# Side-chain replacements in a minibinder against a hydrogenase maturation protease

The target was a hydrogenase maturation protease from Halobacteroidaceae.

Target sequence: MSYRLAVIGLGDIRKQDKGVAIYLIEKLKVMFSEKLDISFINGGADGEDLFETLQSIQAEKVVILDTMRELIQPGELDYLIIKPTESKSLKELLMVTIGIFSDSWGKKLSTALSDKFYDILNKISNIIKDLLN

Starting binder sequence: LEGKTPEQLRRRLLRLYVALGGDEEEGARAIAAMSDDEVRAAVERVKEELEAAIAEALGVPSYSIEYKTESD

The two are predicted to dock like this:
Amino acid sequence: MSYRLAVIGLGDIRKQDKGVAIYLIEKLKVMFSEKLDISFINGGADGEDLFETLQSIQAEKVVILDTMRELIQPGELDYLIIKPTESKSLKELLMVTIGIFSDSWGKKLSTALSDKFYDILNKISNIIKDLLN
Amino acid sequence: LEGKTPEQLRRRLLRLYVALGGDEEEGARAIAAMSDDEVRAAVERVKEELEAAIAEALGVPSYSIEYKTESD
């Protein structure tokens, strides 16, 4: 079975802000529950290889939500748009990197990121809508 | 490269390095030790490496990476 869009959250809910992508996936599943051609995937904790993930996904387009603490402000989004150079290619990828404040042990978002959570969710929701048309 | 600040280029390089499987903290330290000219050259080289790695992993001829930072 192939999806039109797969959205994968990478992170670790035990490490404070490193869980933000997982929390986002949970909310997005509810928001898009009537869209049967979208798959929302908890991609797991640290150490998962991007390339192994890309090889396993059966979708026309892929969005990967990930986090980075260095050189990015909490709640800031940064994008890599990865397209095949030929028009008939199989997968288009969007990597969305979410700036985080803290990756210490803990099962809650930092205040700095928590205050921005719904803004982040709204931006990602709009990206999904644009990718579906 | 055009109109990008040195900070934006260093972020781009770290993003590409981590996407290739690099450790974020090691990458940040390595990038901090680089001159602005070294960063500029490395961004292009690592971008090409990532493009090639993705193309190979997915079994297709080539991929192109575009970099976009949220402006707000």
């Amino acid at each position: 079975m192939s999806y039109r869009l797969a959205v994968i959250g990478l992170g670790d809910i035990r490490k404070q802000d490193k869980g933000v992508a997982i929390y986002l996936i949970e909310k997005l599943k509810v928001m898009f529950s009537e869209k049967l051609d979208i798959s929302f995937i908890n991609g797991g904790a640290d150490g998962e290889d991007l390339f192994e993930t890309l090889q396993s996904i059966q979708a026309e387009k892929v969005v990967i939500l990930d986090t980075m603490r260095e050189l990015i402000q909490p709640g800031e989004l940064d994008y890599l748009i990865i397209k095949p150079t030929e028009s008939k290619s199989l997968k288009e990828l969007l990597m969305v990197t979410i700036g985080i404040f803290s990756d210490s042990w803990g099962k809650k978002l930092s205040t700095a990121l928590s205050d921005k959570f719904y803004d982040i969710l709204n931006k990602i929701s709009n990206i999904i809508k644009d990718l579906l048309n | 490269l055009e109109g990008k600040t040195p900070e934006q280029l260093r972020r781009r390089l770290l993003r590409l390095y981590v996407a290739l499987g690099g450790d974020e903290e090691e990458g940040a330290r390595a990038i901090a030790a680089m001159s602005d000219d070294e960063v500029r050259a490395a961004v292009e080289r690592v971008k090409e490496e990532l493009e090639a790695a993705i193309a190979e992993a997915l079994g297709v001829p080539s991929y192109s990476i575009e970099y976009k930072t949220e402006s707000d």

All structures and effects on binding described here were computed rather than measured, and are best read as plausible estimates.

## Histidine in place of Pro61

With histidine in place of loop residue Pro61, the binder was predicted to bind about as tightly as the starting design. Proline had only grazed the target's Glu86, whereas histidine rested against it. Elsewhere, binder Arg15 lost its contact with target Met68 and its salt bridge to target Asp78. The starting design remained the template, the basis for comparison, which changed only when a trial improved on it.

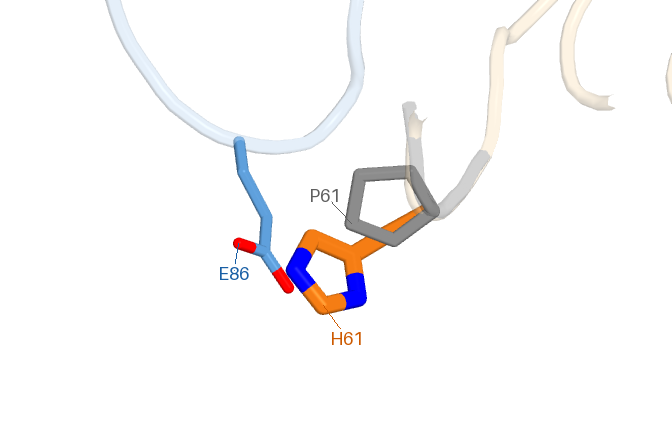
Histidine (orange) in place of Pro61 (gray), with the target's Glu86 in blue. Throughout, dashed lines are the polar contacts of just the one model drawn; the description keeps to bonds found in a majority of the models.

## Leucine in place of Glu24

Leucine in place of Glu24, in helix 2, gave a variant predicted to bind far more weakly, and it was set aside. The glutamate had touched the target's Met68 and Glu70 and hydrogen-bonded to the backbone of its Arg69 and Glu70. The variant could not be placed reliably on the target. Leucine's side chain cannot form hydrogen bonds, so this target loop probably needed a polar partner.

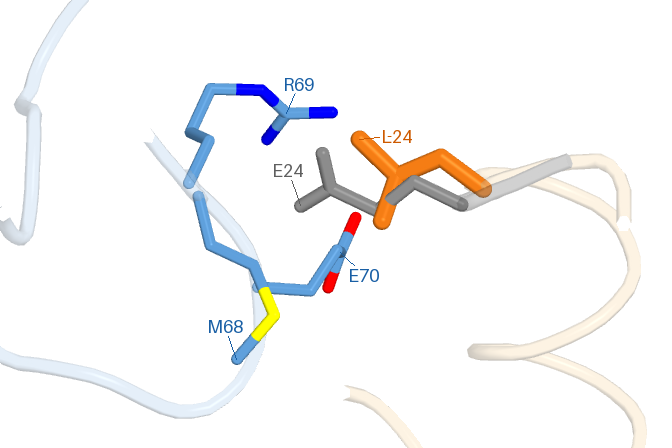
Leucine in place of Glu24, overlaid on the template's pose, with target Met68, Arg69 and Glu70.

## Serine in place of Glu70

Serine in place of the binder's Glu70, in its terminal loop, left predicted binding essentially unchanged. It still touched target Tyr79, but the salt bridge to target Lys123 and the backbone hydrogen bond to target Leu77 disappeared. Neither seemed to contribute much.

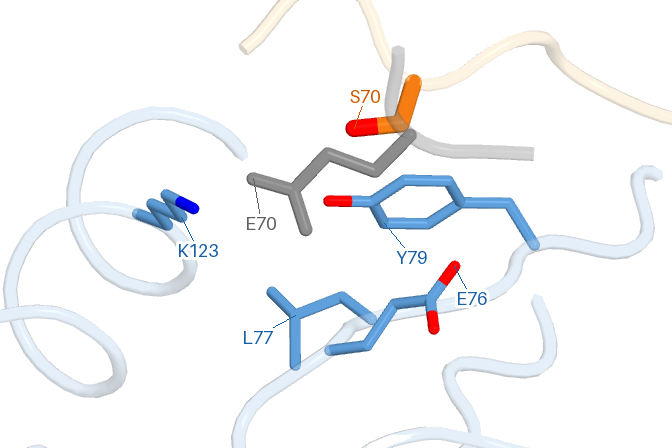
Serine in place of binder Glu70, with target Glu76, Leu77, Tyr79 and Lys123.

## Aspartate in place of Glu25

A variant with aspartate in place of Glu25, in helix 2, was predicted to bind much like the template. The shorter acid kept the salt bridge to target Arg69 but lay near the like charge of target Glu70. A new salt bridge between binder Glu24 and target Lys18 may have offset any repulsion.

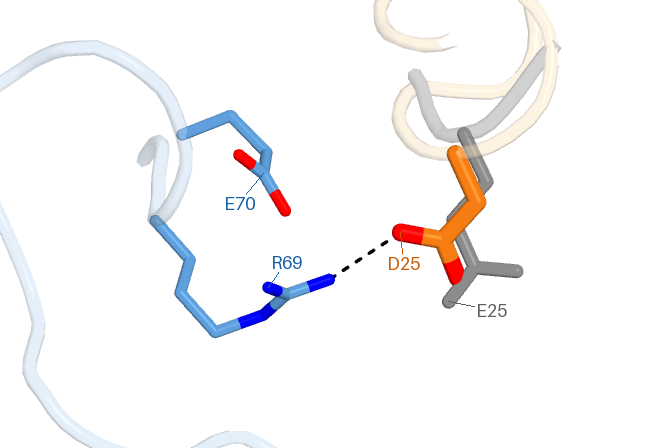
Aspartate in place of Glu25, with target Arg69 and Glu70.

## Isoleucine in place of Arg15

With isoleucine in place of Arg15, in helix 1, the binder was predicted to bind more tightly and became the template. Isoleucine preserved the packing against target Met68, Asp78, Leu80 and Thr97, while giving up the salt bridge to Asp78 and the hydrogen bond to Thr97. Binder Arg11 also settled against target Leu71. This partly nonpolar patch probably suited a compact hydrocarbon better than a charged group, which is costly to remove from water.

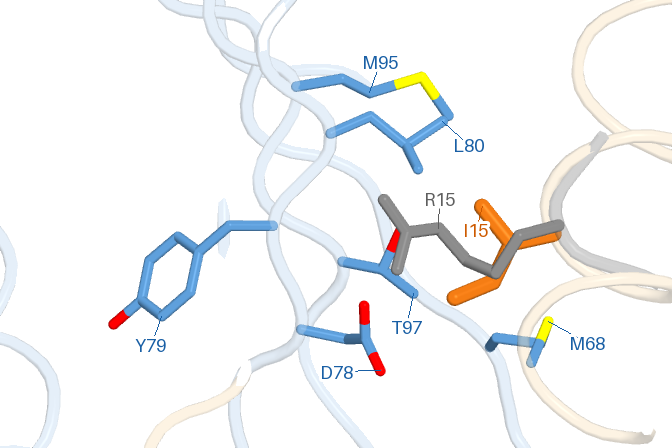
Isoleucine in place of Arg15, with target Met68, Asp78, Tyr79, Leu80, Met95 and Thr97.

## Aspartate in place of Glu70

Aspartate in place of the binder's Glu70 made no appreciable difference to predicted binding. In this template, the glutamate touched only target Tyr79. Aspartate added a hydrogen bond to that residue, contact with target Leu77 and a salt bridge to target Lys123, but such bonds may be worth little near a mobile chain end.

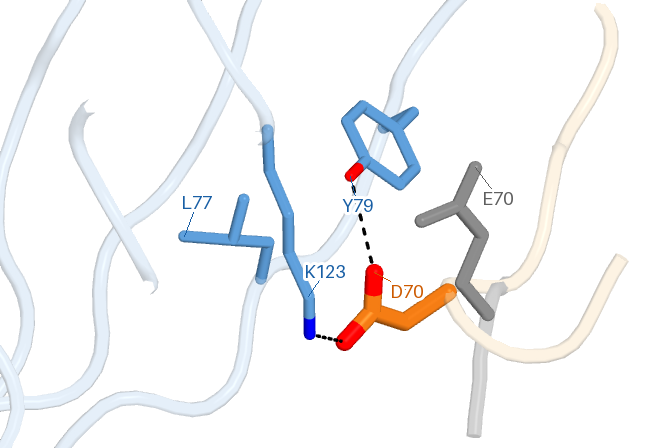
Aspartate in place of binder Glu70, with target Leu77, Tyr79 and Lys123.

## Tryptophan in place of Ile54

The binder carrying tryptophan in place of Ile54, in helix 3, was predicted to bind about as tightly as the template. Both side chains met target Phe51 and Ile82, and the larger ring also reached target Leu54, Ile64 and Leu93. However, binder Leu50 and Ala53 lost contact with Phe51, and binder Val60 with target Leu90, so the gains and losses may have cancelled.

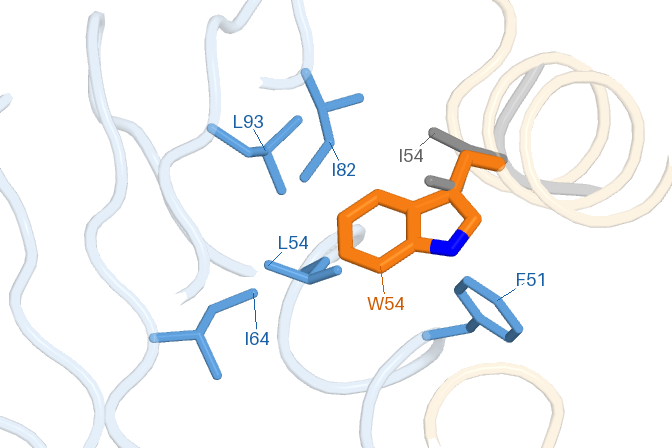
Tryptophan in place of Ile54, with target Phe51, Leu54, Ile64, Ile82 and Leu93.

## Threonine in place of Glu66

Threonine in place of Glu66 yielded a design predicted to bind more tightly, and the replacement was carried forward. This strand position made the same backbone hydrogen bond with target Ile81 before and after, so its own contacts did not explain the gain. Threonine's preference for β-strands may have steadied the pairing. Elsewhere, binder Leu16 gained contact with target Leu80.

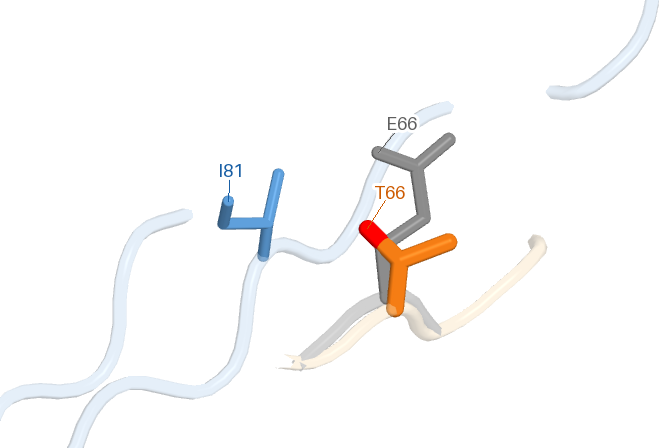
Threonine in place of Glu66, with target Ile81.

## Tryptophan in place of Arg11

With tryptophan in place of Arg11, in helix 1, the binder was predicted to bind more weakly, so arginine stayed. Arginine had lain against target Leu71 and Ile72 and formed salt bridges with target Glu76 and Asp78. Tryptophan lost those bridges but kept the packing, touched target Gln73 and Glu76, and hydrogen-bonded to Asp78. New contacts from binder Arg12 to Asp78 and binder Ile31 to Leu71 did not compensate. A rigid ring may have fitted less comfortably than a flexible chain.

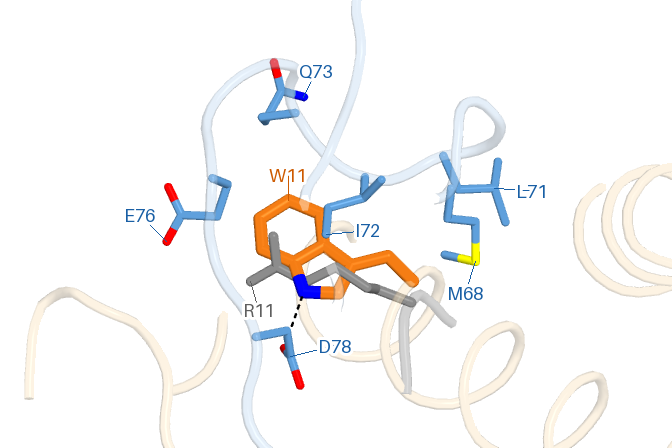
Tryptophan in place of Arg11, with target Met68, Leu71, Ile72, Gln73, Glu76 and Asp78.

## Phenylalanine in place of Leu50

Phenylalanine in place of the binder's Leu50, in helix 3, was predicted to weaken binding and was not kept. The ring retained leucine's contact with target Phe51 and reached target Ile82. Although contacts formed elsewhere, binder Ile54 lost Ile82, binder Ile15 lost target Leu80, and binder Arg11 lost its salt bridge to target Glu76. The added bulk appeared to disturb the existing fit.

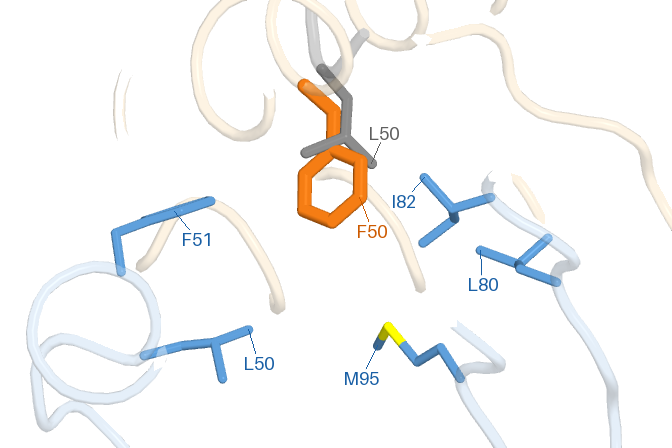
Phenylalanine in place of binder Leu50, with target Leu50, Phe51, Leu80, Ile82 and Met95.

## Serine in place of Glu24

Predicted binding held steady with serine in place of Glu24. Serine gave up the glutamate's packing and its bonds to the target backbone, but still hydrogen-bonded to target Glu70. Set beside the leucine trial, this suggested that hydrogen bonding mattered more here than length or charge.

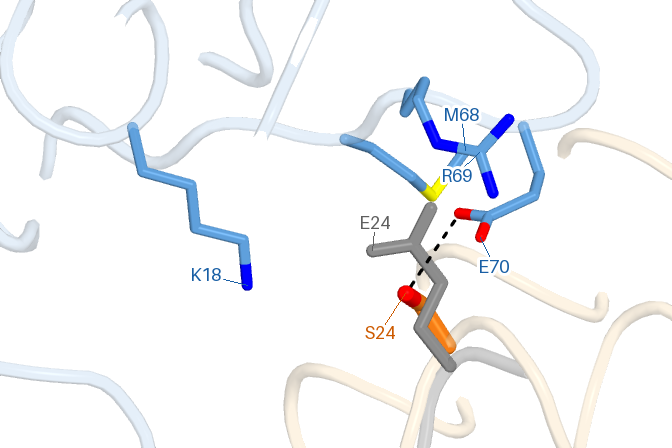
Serine in place of Glu24, with target Lys18, Met68, Arg69 and Glu70.

## Phenylalanine in place of Arg12

The variant with phenylalanine in place of Arg12, in helix 1, was predicted to bind more tightly and became the template. Arginine had made no consistent contact, whereas the ring lay against target Leu80, taking over from binder Leu16. Binder Ile15 and Val18 also reached target Ile72 and Met68, respectively, although binder Arg11 lost its salt bridge to target Glu76. Better coverage of nonpolar surface was the likely benefit.

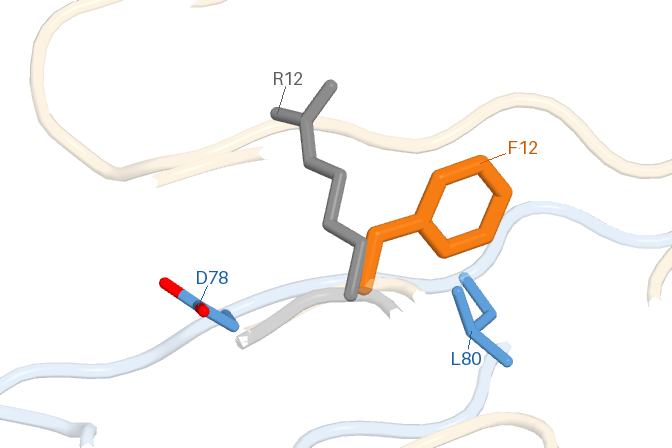
Phenylalanine in place of Arg12, with target Asp78 and Leu80.

## Aspartate in place of Glu70, alongside Phe12 and Thr66

On the updated template, aspartate in place of the binder's Glu70 again left predicted binding about the same. The glutamate now formed a salt bridge with target Lys123 but sat near the like-charged target Glu76. Aspartate kept the bridge, avoided Glu76 and hydrogen-bonded to target Tyr79, without evident benefit.

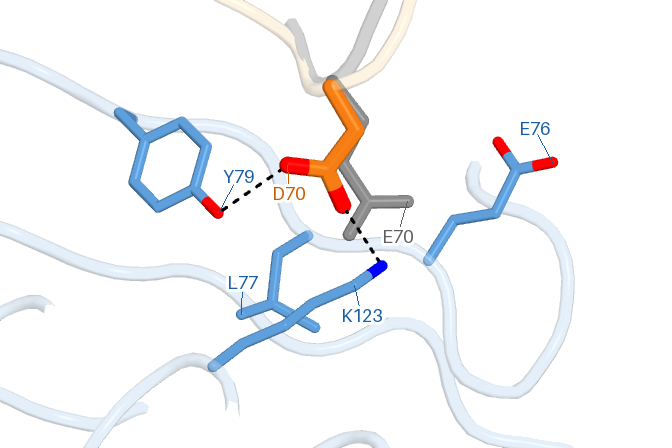
Aspartate in place of binder Glu70, with target Glu76, Leu77, Tyr79 and Lys123.

## Arginine in place of Lys68

Arginine in place of strand residue Lys68 was predicted to be neutral for binding. Both long, positive residues lay across target Tyr79 and Ile81 and made the same backbone hydrogen bond with Tyr79, consistent with their being interchangeable.

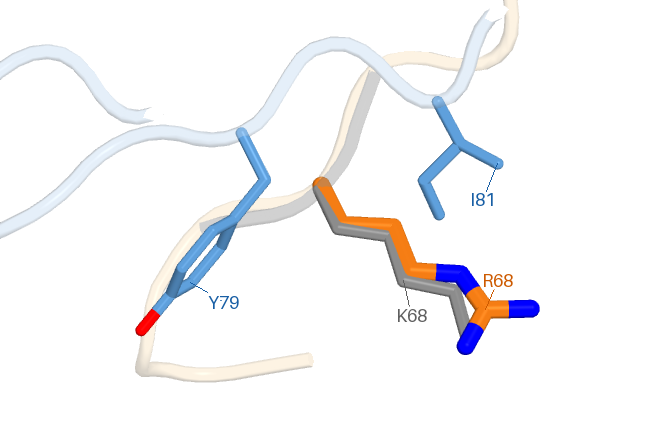
Arginine in place of Lys68, with target Tyr79 and Ile81.

## Leucine in place of Arg11

With leucine in place of Arg11, the binder was predicted to bind about as tightly as the template. Leucine maintained the packing against target Leu71 and Ile72 without the salt bridge to target Asp78, and binder Ile15 lost contact with Ile72 and Asp78. Arginine's aliphatic stem may therefore have mattered more than its charge.

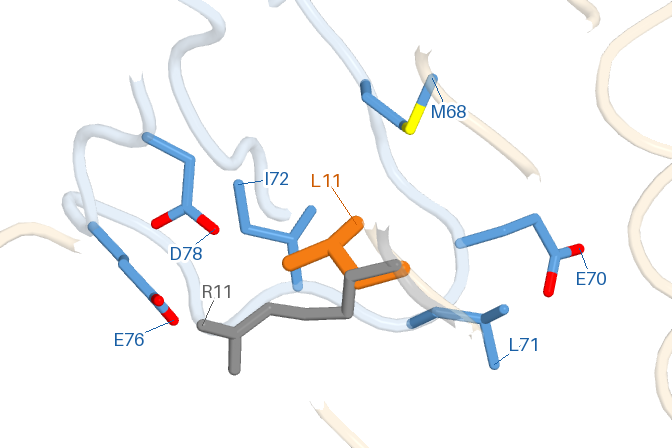
Leucine in place of Arg11, with target Met68, Glu70, Leu71, Ile72, Glu76 and Asp78.

## Alanine in place of Glu25

Alanine in place of Glu25 had little effect on predicted binding. In this template the glutamate only brushed target Arg69, and alanine made no lasting contact, so there was apparently little to lose.

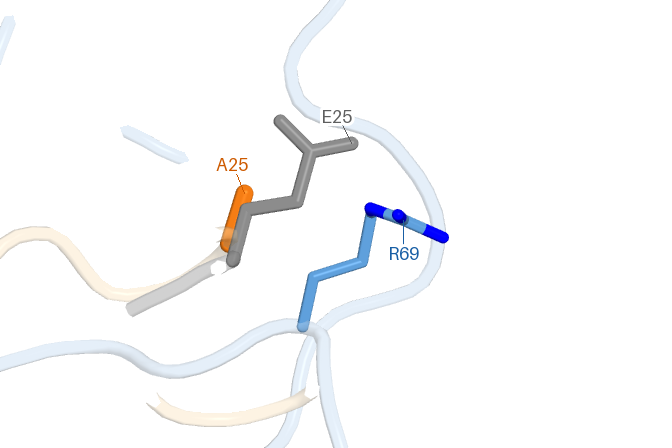
Alanine in place of Glu25, with target Arg69.

## Histidine in place of Arg11

Histidine in place of Arg11 produced a variant predicted to bind more weakly, and it was dropped. It still touched target Leu71 and Ile72 and hydrogen-bonded to the Leu71 backbone, but lacked the salt bridge to target Asp78. Leucine had lost that bridge without penalty, so ring shape, a feature shared with tryptophan, was the likelier cause.

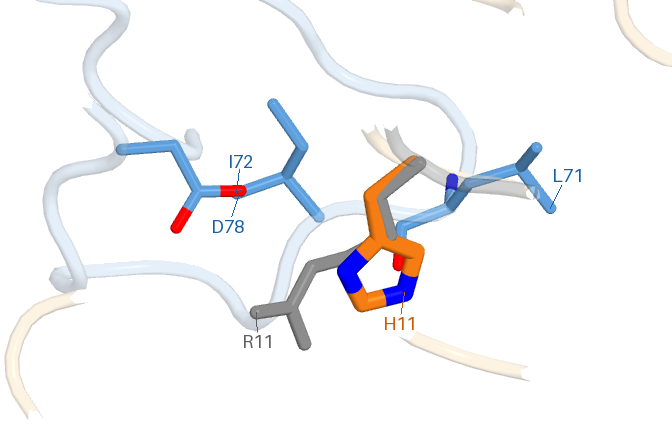
Histidine in place of Arg11, with target Leu71, Ile72 and Asp78.

## Valine in place of Leu58

No clear change in binding was predicted for valine in place of Leu58, in helix 3. The side chain exchanged target Leu54 and Gln55 for target Lys91, and binder Ala57 also lost its hold on Gln55. New contacts from binder Ile54 and Tyr63 to target Leu93 may have made up the difference.

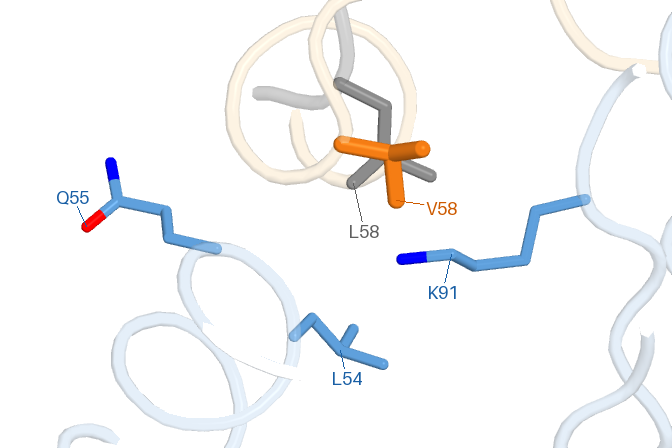
Valine in place of Leu58, with target Leu54, Gln55 and Lys91.

## Tryptophan in place of Leu50

With tryptophan in place of its Leu50, the binder was predicted to bind more weakly, and the template stood. The ring extended beyond target Phe51 to target Leu50 and Ile82, while binder Val18 lost target Met68. As in the phenylalanine trial at this position, binder Leu20 gained contact with Phe51 and binder Leu58 with target Lys91. Both trials suggested that a large ring here added contacts at the expense of overall fit.

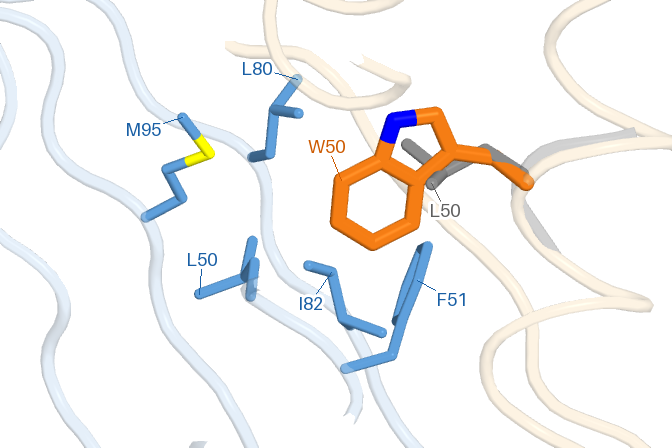
Tryptophan in place of binder Leu50, with target Leu50, Phe51, Leu80, Ile82 and Met95.

## The combined replacements

The best design carried phenylalanine in place of Arg12, isoleucine in place of Arg15 and threonine in place of Glu66. It was predicted to bind far more tightly than the starting design, and its interface was modelled with confidence.

Final binder sequence: LEGKTPEQLRRFLLILYVALGGDEEEGARAIAAMSDDEVRAAVERVKEELEAAIAEALGVPSYSITYKTESD

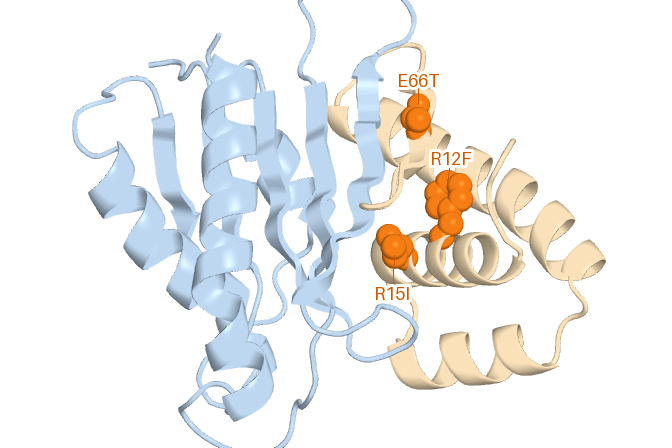
The final complex, with the target in pale blue, the binder in pale orange and the side chains that differ from the start as orange spheres.

## What the predictions favored

On binder helix 1, the predictions favored a nonpolar face against target Met68, Leu71, Ile72, Leu80 and Met95. Phenylalanine at position 12 and isoleucine at 15 each outperformed arginine, while the untested Leu14, Val18 and Ala19 completed that face. Position 11 accepted arginine or leucine. In helix 2, position 24 appeared to need a hydrogen-bonding side chain, such as glutamate or serine, facing the target loop around Glu70.

Binder residues 62, 64, 66 and 68 paired backbone to backbone with target Thr85, Lys83, Ile81 and Tyr79, with strand-forming threonine preferred to glutamate at 66. Between them, binder Tyr63, Ile65 and Tyr67, also untested, covered the surface around target Leu80 and Ile82. Helix 3 presented nonpolar side chains to target Phe51, favoring leucine at position 50 while tolerating more bulk at 54 and less at 58.

The predictions argued against aromatic rings at binder positions 11 and 50 and, most strongly, against leucine at 24. Replacements at binder positions 25, 61, 68 and 70 made little difference. Overall, they favored well-fitted nonpolar packing and a paired strand over additional salt bridges or sheer side-chain size.